# Reshaping a nanobody against a phage RNA demethylase

The target, an RNA demethylase (possibly one domain of it) from an unclassified Caudoviricetes virus: MPERSPLSEIFCRNTTIAAMERALGVSNIDPKHVDCWANRYRVGERIAPHRDSSGSVQFIVCLKAPIDLTSGGILHLKVADALFPCPLTPGDALLWEATSIEHWTTPLVATQHEPTPERITLVGRYYL

The starting binder, a 116-residue nanobody numbered straight along its chain: QVQLVESGGGLVRTGGSLRLSCAASGSNLRKSNVKWYRQAPGLQREWIATIQPNGQQFYASSVEGRFTGSRENEETVYLYLNNLEPEDTAVYYCEVGPQFSLDDYWGQGTQVTVSS

Co-folded model of the target and the binder:
């Protein structure tokens, strides 16, 4: 039995699938083949540089980000030899080819203005 | 109403190994982002590992190369602690990330004590 969760309702509903199909130029996304999860990052947390091990497309939605860029938690994508810092804010979304794009986040850092910074992202991984 | 139970802690000598377990009552961890933290006496809680549902794993530099996460079934996430040192002495906690709400879900912790 497929596991139901609020995340699967967000990433697998008809409007989300239609938007993804339009963005990717495809018509064959199967909502039953979508992996979903959430990430909450706290002070000191980071994701080391990597490419994802599976999936065709990674789609993330930012729910919460630090107030100040000096608090870190900044997503970076490396496309060819170019680096793209992506300081997402709540409501921003980003998608990339899951296994081909190297990416990472900088560590979250406590600051005087933001002693407990957080980053929260929702993640959908789609298989074509 | 998810309750997390960490287990597998104990007393080991320097260089020893332990396997910690994180399990959720009333649910499984198949689609959950699971994180490990530790808190040594007198210190702040420190993030040490993240184990994503797809098997991707990330580690703090202090434990990278020595600690390894594993998803061997849908109910339990494991953390293998190798080459333990006295500074690894701490209470170890797992956390399930926000899947159904934005509230944090922490276990009660499991004590790891590394003797010289």
């Amino acid at each position: 039995m497929p596991e139901r969760s609020p995340l699967s309702e967000i990433f697998c509903r008809n409007t989300t699938i239609a938007a993804m199909e339009r963005a990717l130029g495809v018509s064959n996304i199967d909502p039953k083949h979508v992996d979903c999860w959430a990430n909450r990052y706290r002070v000191g947390e980071r994701i080391a540089p990597h490419r994802d091990s599976s999936g065709s497309v990674q789609f993330i939605v930012c729910l919460k980000a630090p107030i100040d860029l000096t608090s870190g938690g900044i997503l970076h994508l490396k496309v060819a030899d170019a680096l793209f810092p992506c300081p997402l804010t709540p409501g921003d979304a980003l998608l990339w080819e899951a296994t081909s794009i190297e990416h990472w986040t900088t560590p979250l850092v406590a600051t005087q203005h933001e002693p407990t910074p957080e980053r929260i992202t929702l993640v959908g991984r789609y298989y074509l | 109403q998810v309750q997390l139970v960490e287990s597998g802690g104990g007393l080991v000598r320097t260089g020893g190994s332990l396997r910690l377990s994180c399990a959720a009552s009333g649910s499984n961890l198949r689609k959950s982002n699971v994180k490990w933290y530790r808190q040594a006496p007198g210190l702040q809680r420190e993030w040490i590992a993240t184990i994503q549902p797809n098997g991707q794993q990330f580690y703090a530099s202090s434990v990278e190369g020595r600690f390894t996460g594993s998803r061997e079934n849908e109910e339990t996430v494991y953390l293998y602690l190798n080459n333990l040192e006295p500074e690894d002495t701490a209470v170890y906690y797992c956390e399930v990330g926000p899947q159904f709400s934005l509230d944090d879900y922490w276990g009660q912790g499991t004590q790891v004590t590394v003797s010289s």

The site on the target centred on a strand running from V34 to Y41 and the loop after it, with R125 and a short N-terminal helix nearby. The binder met it with all three CDR loops and some framework residues. Nothing was measured at the bench: every structure and every effect on binding here was computed.

Design 1. E95Y+F100L changed two residues in the binder's CDR3. E95 had formed a salt bridge with target R42, and F100 had rested against target S5. In the E95Y+F100L variant, the binder's predicted hold on the target was much weaker. No reliable bound structure emerged. Losing the charge pair may have hurt, but the two substitutions could not be judged separately.

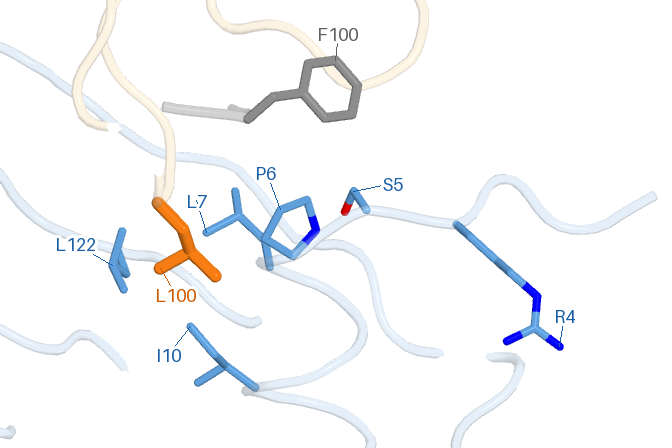
F100L, laid onto the earlier pose near target S5, P6 and L7, with the old side chain in gray, the new one in orange and target residues in blue. These views use one predicted model apiece and draw its polar contacts as dashes; only those that persist from model to model count as bonds in the text.

Design 2. N33G+D104K also started from the original binder. N33, in CDR1, had touched target W37 and hydrogen-bonded to N39, while D104, in CDR3, had formed salt bridges with target R40 and R42. According to the prediction, the pair made the binder far worse at holding the target. Again the pose was too uncertain to read. Glycine offers no side chain to pack, and a lysine facing two arginines should be repelled, so either could have been responsible.

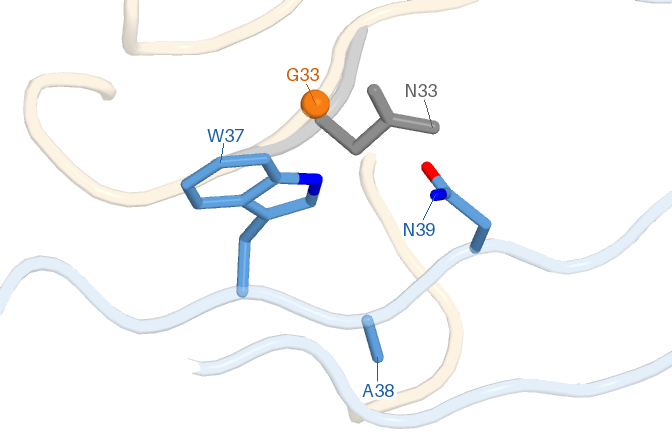
N33G, laid onto the earlier pose beside target W37, A38 and N39.

Design 3. Q56D replaced a CDR2 glutamine that had hydrogen-bonded to the side chain and backbone of target S53. Under Q56D, the predicted affinity moved upward, and this became the running best. The aspartate kept both bonds, despite sitting near the like charge of target D52. A shorter, less flexible side chain may have suited this loop, though the contacts alone did not explain the gain.

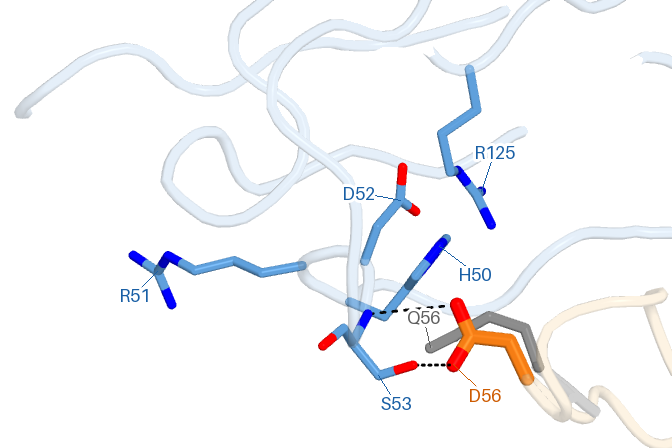
Q56D beside target H50, D52 and S53.

Design 4. L102I altered a CDR3 leucine that, in the running best, lay against target L63. In this variant, the modelled hold on the target was essentially unchanged, and the leucine stayed. The isoleucine only grazed target R40, which suggested that the contact with L63 had counted for little.

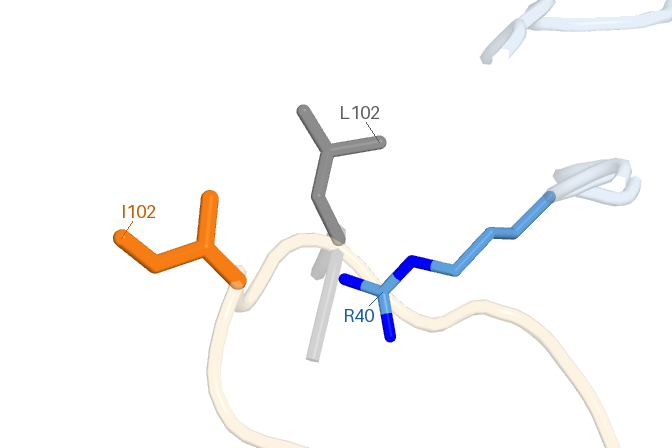
L102I near target R40, with the old binder laid onto the new pose.

Design 5. P53V replaced the CDR2 proline that had packed against target W37. According to the prediction, it made the binder worse at holding the target. Valine made no lasting contact, and the binder's N33, N54 and D56 each lost an interaction, with target W37, R125 and the S53 backbone respectively. A side chain branched so close to the backbone may have fitted poorly and unsettled its neighbours.

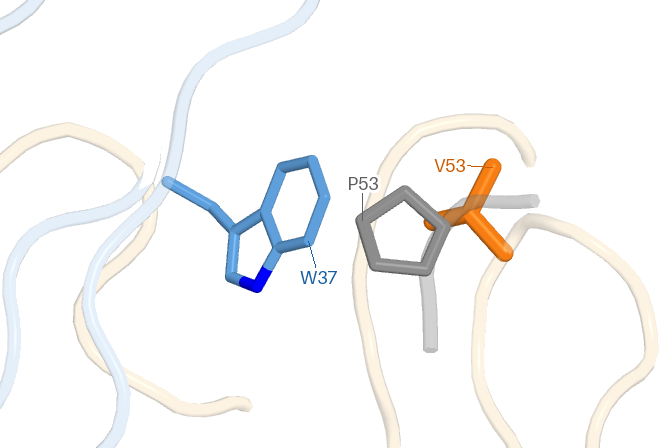
P53V next to target W37.

Design 6. N33I+D104F returned to the binder's asparagine at target W37 and N39 and its aspartate at target R40 and R42. Under this pair, the computed affinity moved sharply upward, giving a new running best. I33 packed against target W37 and N39, and F104 against A38 and R40. The binder's P98 let go of target A38, while its F100 gained contacts with L7 and S8 and a backbone hydrogen bond to S5. Covering the strand with nonpolar side chains apparently outweighed the lost hydrogen bond and salt bridges, although neither substitution could be credited alone.

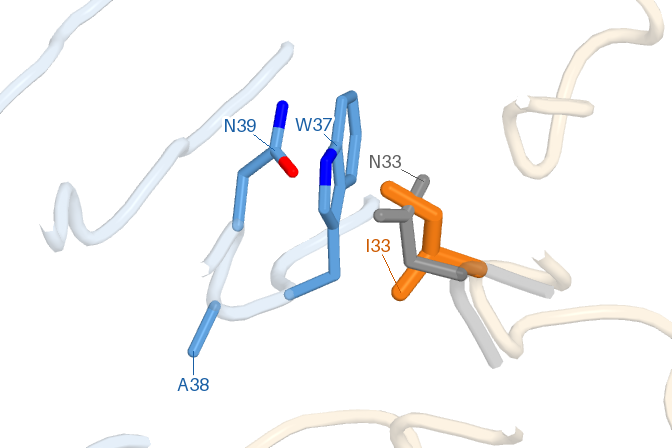
N33I against target W37, A38 and N39.

Design 7. G97Y put a large side chain at a CDR3 position that had made no consistent contact. In the G97Y variant, the predicted hold on the target was stronger, and it became the running best. The tyrosine lay along target A38, N39 and R40 and hydrogen-bonded to the R40 backbone. The binder's K31, N54 and Q99 gained hydrogen bonds to target W37, S54 and D35 respectively, while its Q52 lost touch with W37 and R125. The ring probably filled space that glycine had left empty over the strand.

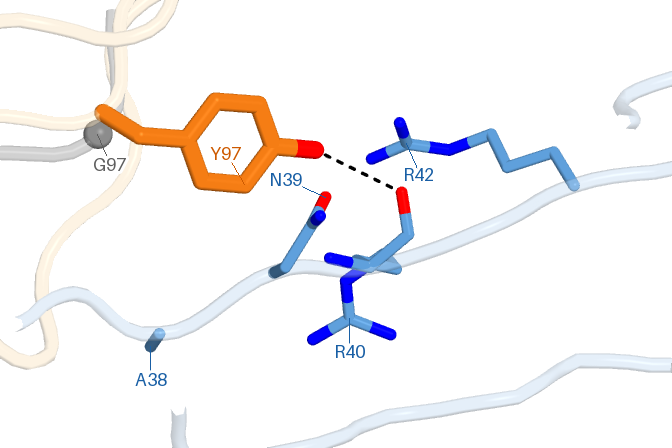
G97Y beside target A38, N39, R40 and R42.

Design 8. N54W+F58H changed two CDR2 residues. N54 had touched target R125 and hydrogen-bonded to the S54 backbone, and F58 had packed against target I47, A48 and H50. According to the prediction, the pair made the binder no better or worse at holding the target, and it was not kept. W54 reached target W37 as well as R125, with backbone hydrogen bonds to S53 and S54. H58 still lay against I47 and H50 and bonded to the A48 backbone. Both changes may have been tolerated, or one may have offset the other.

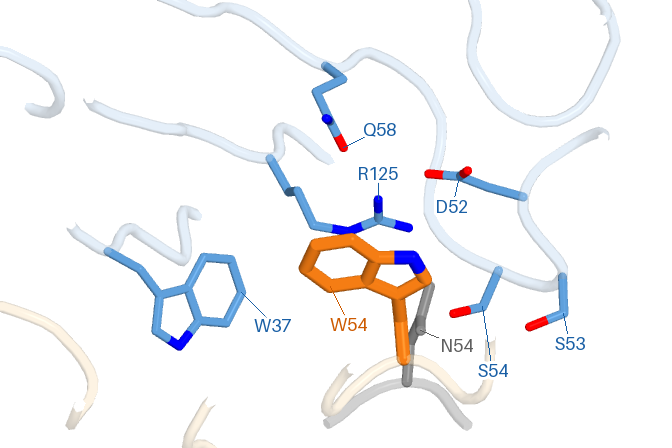
N54W among target W37, S53, S54 and R125.

Design 9. F100I replaced a binder ring that by then packed against target P2, S8 and C36, while its backbone hydrogen-bonded to S5 and C36. Under F100I, the predicted affinity fell steeply. Of those contacts, only the backbone bond to C36 survived, and the binder's Y97 and Q99 lost their packing on target A38 and W37. Isoleucine is also hydrophobic, so the likely explanation was shape: a broad ring could span the gap between the target's N-terminal segment and its strand.

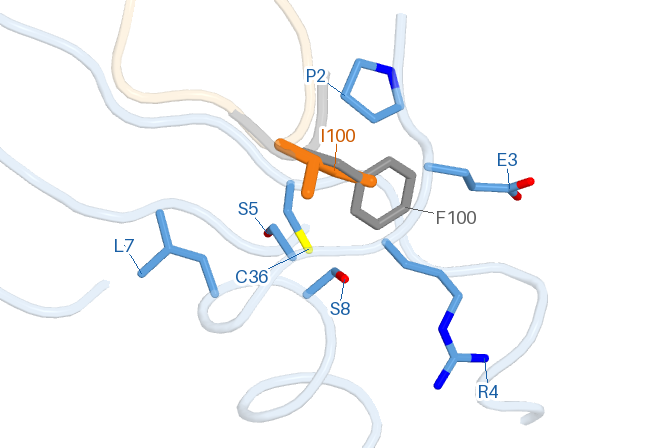
F100I near target P2, S5, S8 and C36.

Design 10. D56N removed the charge from the binder aspartate that bonded to target S53 and sat close to D52. In the D56N variant, the modelled hold was about the same, so D56 remained. The asparagine hydrogen-bonded to target D52 in place of S53, and the binder's N54 lost its bond to target S54. This suggested that the earlier gain over glutamine came from a short polar side chain more than from negative charge.

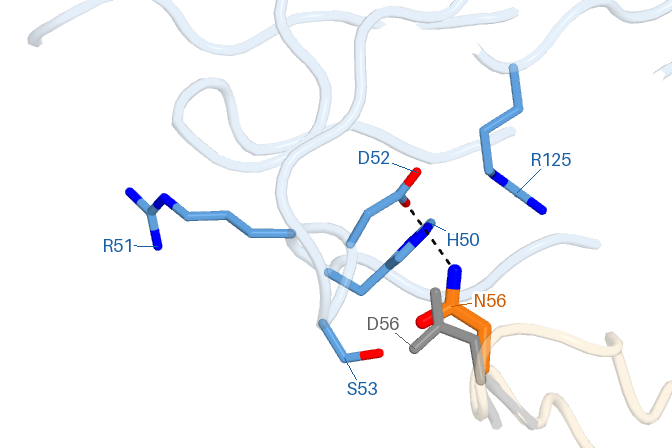
D56N beside target D52 and S53.

Design 11. P53A revisited the binder proline resting on target W37. According to the prediction, it left the binder about as good at holding the target, and the proline stayed. Alanine preserved the W37 contact that valine had lost. The position seemed to need a compact residue, and not necessarily proline's rigid ring.

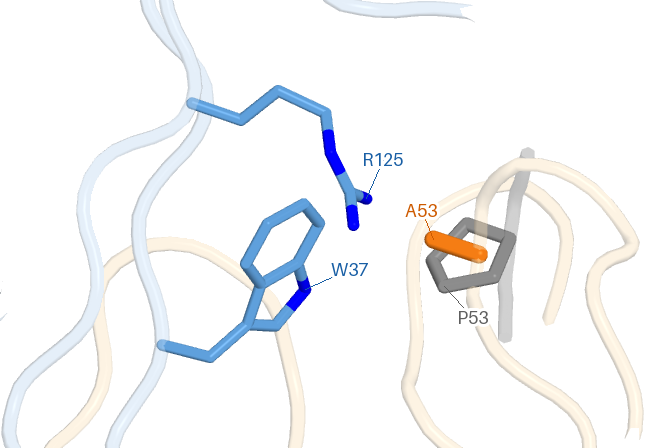
P53A near target W37 and R125.

Design 12. N54G+Y97T shrank two binder side chains: the asparagine at target S54 and R125, and the tyrosine covering target A38 to R40. Under this pair, the computed affinity moved downward. G54 made only a backbone hydrogen bond to target S53, and T97 just brushed A38. The binder's K31 and Q99 lost contacts with target W37, and its L102 with P6, though Q99 and F100 found new ones. Uncovering the strand was a plausible cause, consistent with design 7, but the glycine may have contributed.

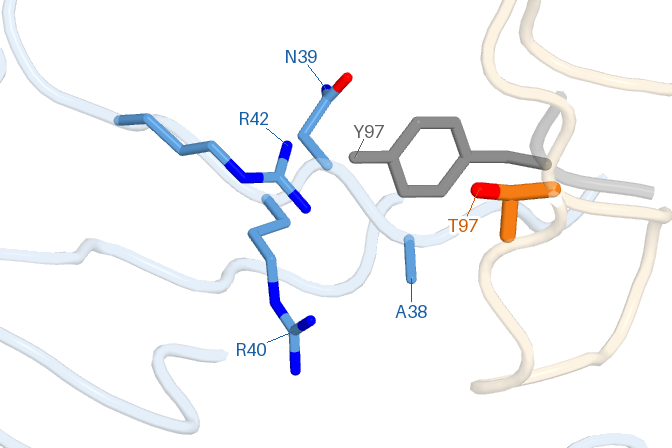
Y97T beside target A38, N39, R40 and R42.

Design 13. F58I replaced the CDR2 ring that packed against target I47, A48 and H50. In the F58I variant, the predicted hold on the target was much weaker. Isoleucine touched target R46, I47 and A48 but no longer reached H50. The binder's W47 lost its contact with target R46, and its N54 and D56 lost hydrogen bonds to the loop's backbone. Since histidine had kept the H50 contact in design 8, a flat ring here probably helped seat CDR2.

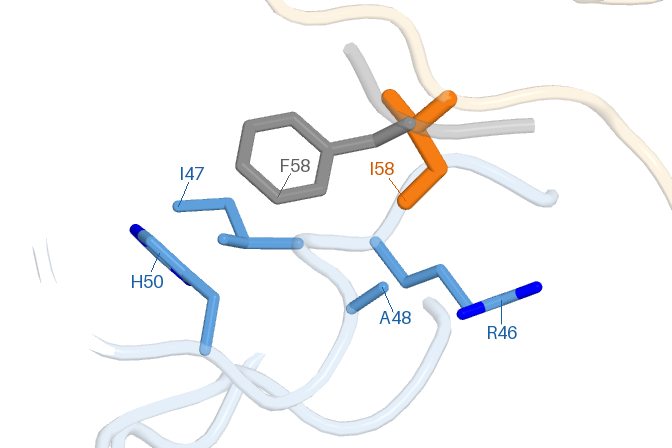
F58I along target R46, I47, A48 and H50.

Design 14. S32N changed a CDR1 serine that had only skimmed target W37. According to the prediction, it made no real difference to the binder's hold, and it was not adopted. The asparagine was just as marginal a contact, as might be expected at the rim of an interface.

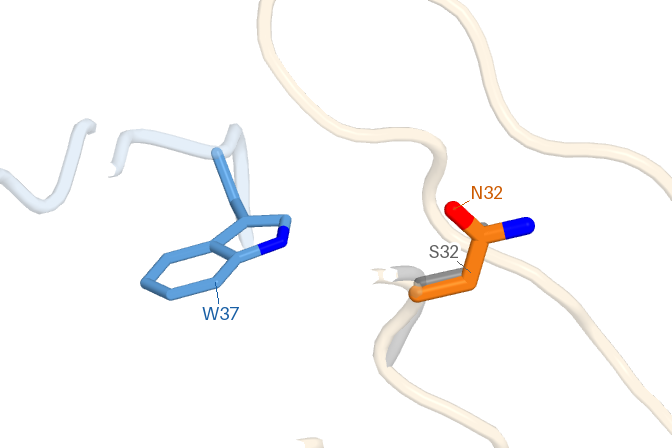
S32N near target W37.

Design 15. L102I came up again, now with the binder's leucine packed against target P6 and L7. Under L102I, the predicted affinity hardly moved, and the leucine stayed. Isoleucine kept the L7 contact but not the one with P6. In both settings, the position appeared indifferent to which isomer it held.

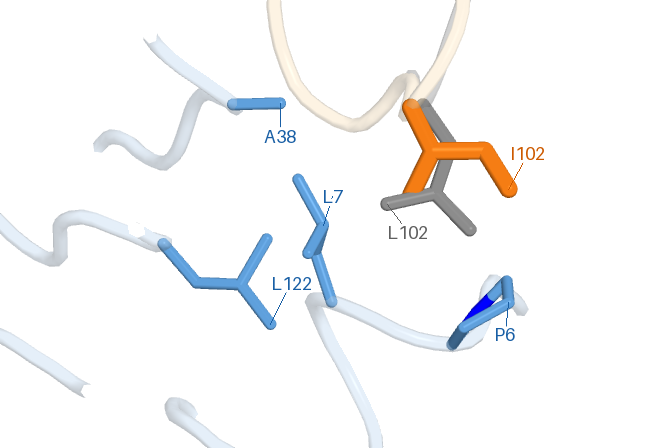
L102I near target P6, L7, A38 and L122.

The overall best was design 7, which carried N33I+Q56D+G97Y+D104F. It had a confidently modelled interface and was predicted to bind far better than the starting nanobody.

Its sequence: QVQLVESGGGLVRTGGSLRLSCAASGSNLRKSIVKWYRQAPGLQREWIATIQPNGDQFYASSVEGRFTGSRENEETVYLYLNNLEPEDTAVYYCEVYPQFSLDFYWGQGTQVTVSS

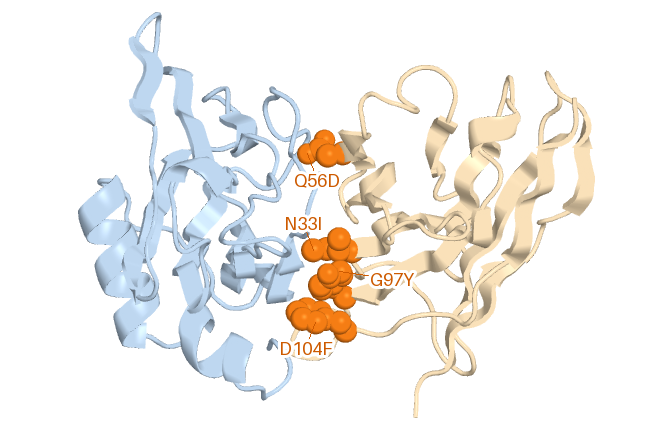
The final complex, with the target in pale blue, the binder in pale orange and the side chains that differ from the start as orange spheres.

For this target, the predictions favored covering the strand from W37 to R40 with nonpolar and aromatic side chains: the binder's Y97, along with I33 and F104, which arrived together. They also favored rings on either side, with binder F100 between the target's N-terminal segment and C36, and binder F58 against target I47 and H50. In CDR2, they preferred a compact proline or alanine at 53 and a short polar aspartate or asparagine at 56. The best design also retained salt bridges from binder K35 to target E45 and from binder E95 to target R42, though neither was tested alone. Binder positions 32 and 102 tolerated the conservative changes tried.

The clearest things to avoid, by these predictions, were isoleucine at binder position 58 or 100 and valine at 53. Tyrosine at 95, leucine at 100, glycine at 33 or 54, lysine at 104 and threonine at 97 also deserve caution, but each appeared only in a pair, so its own cost remained uncertain.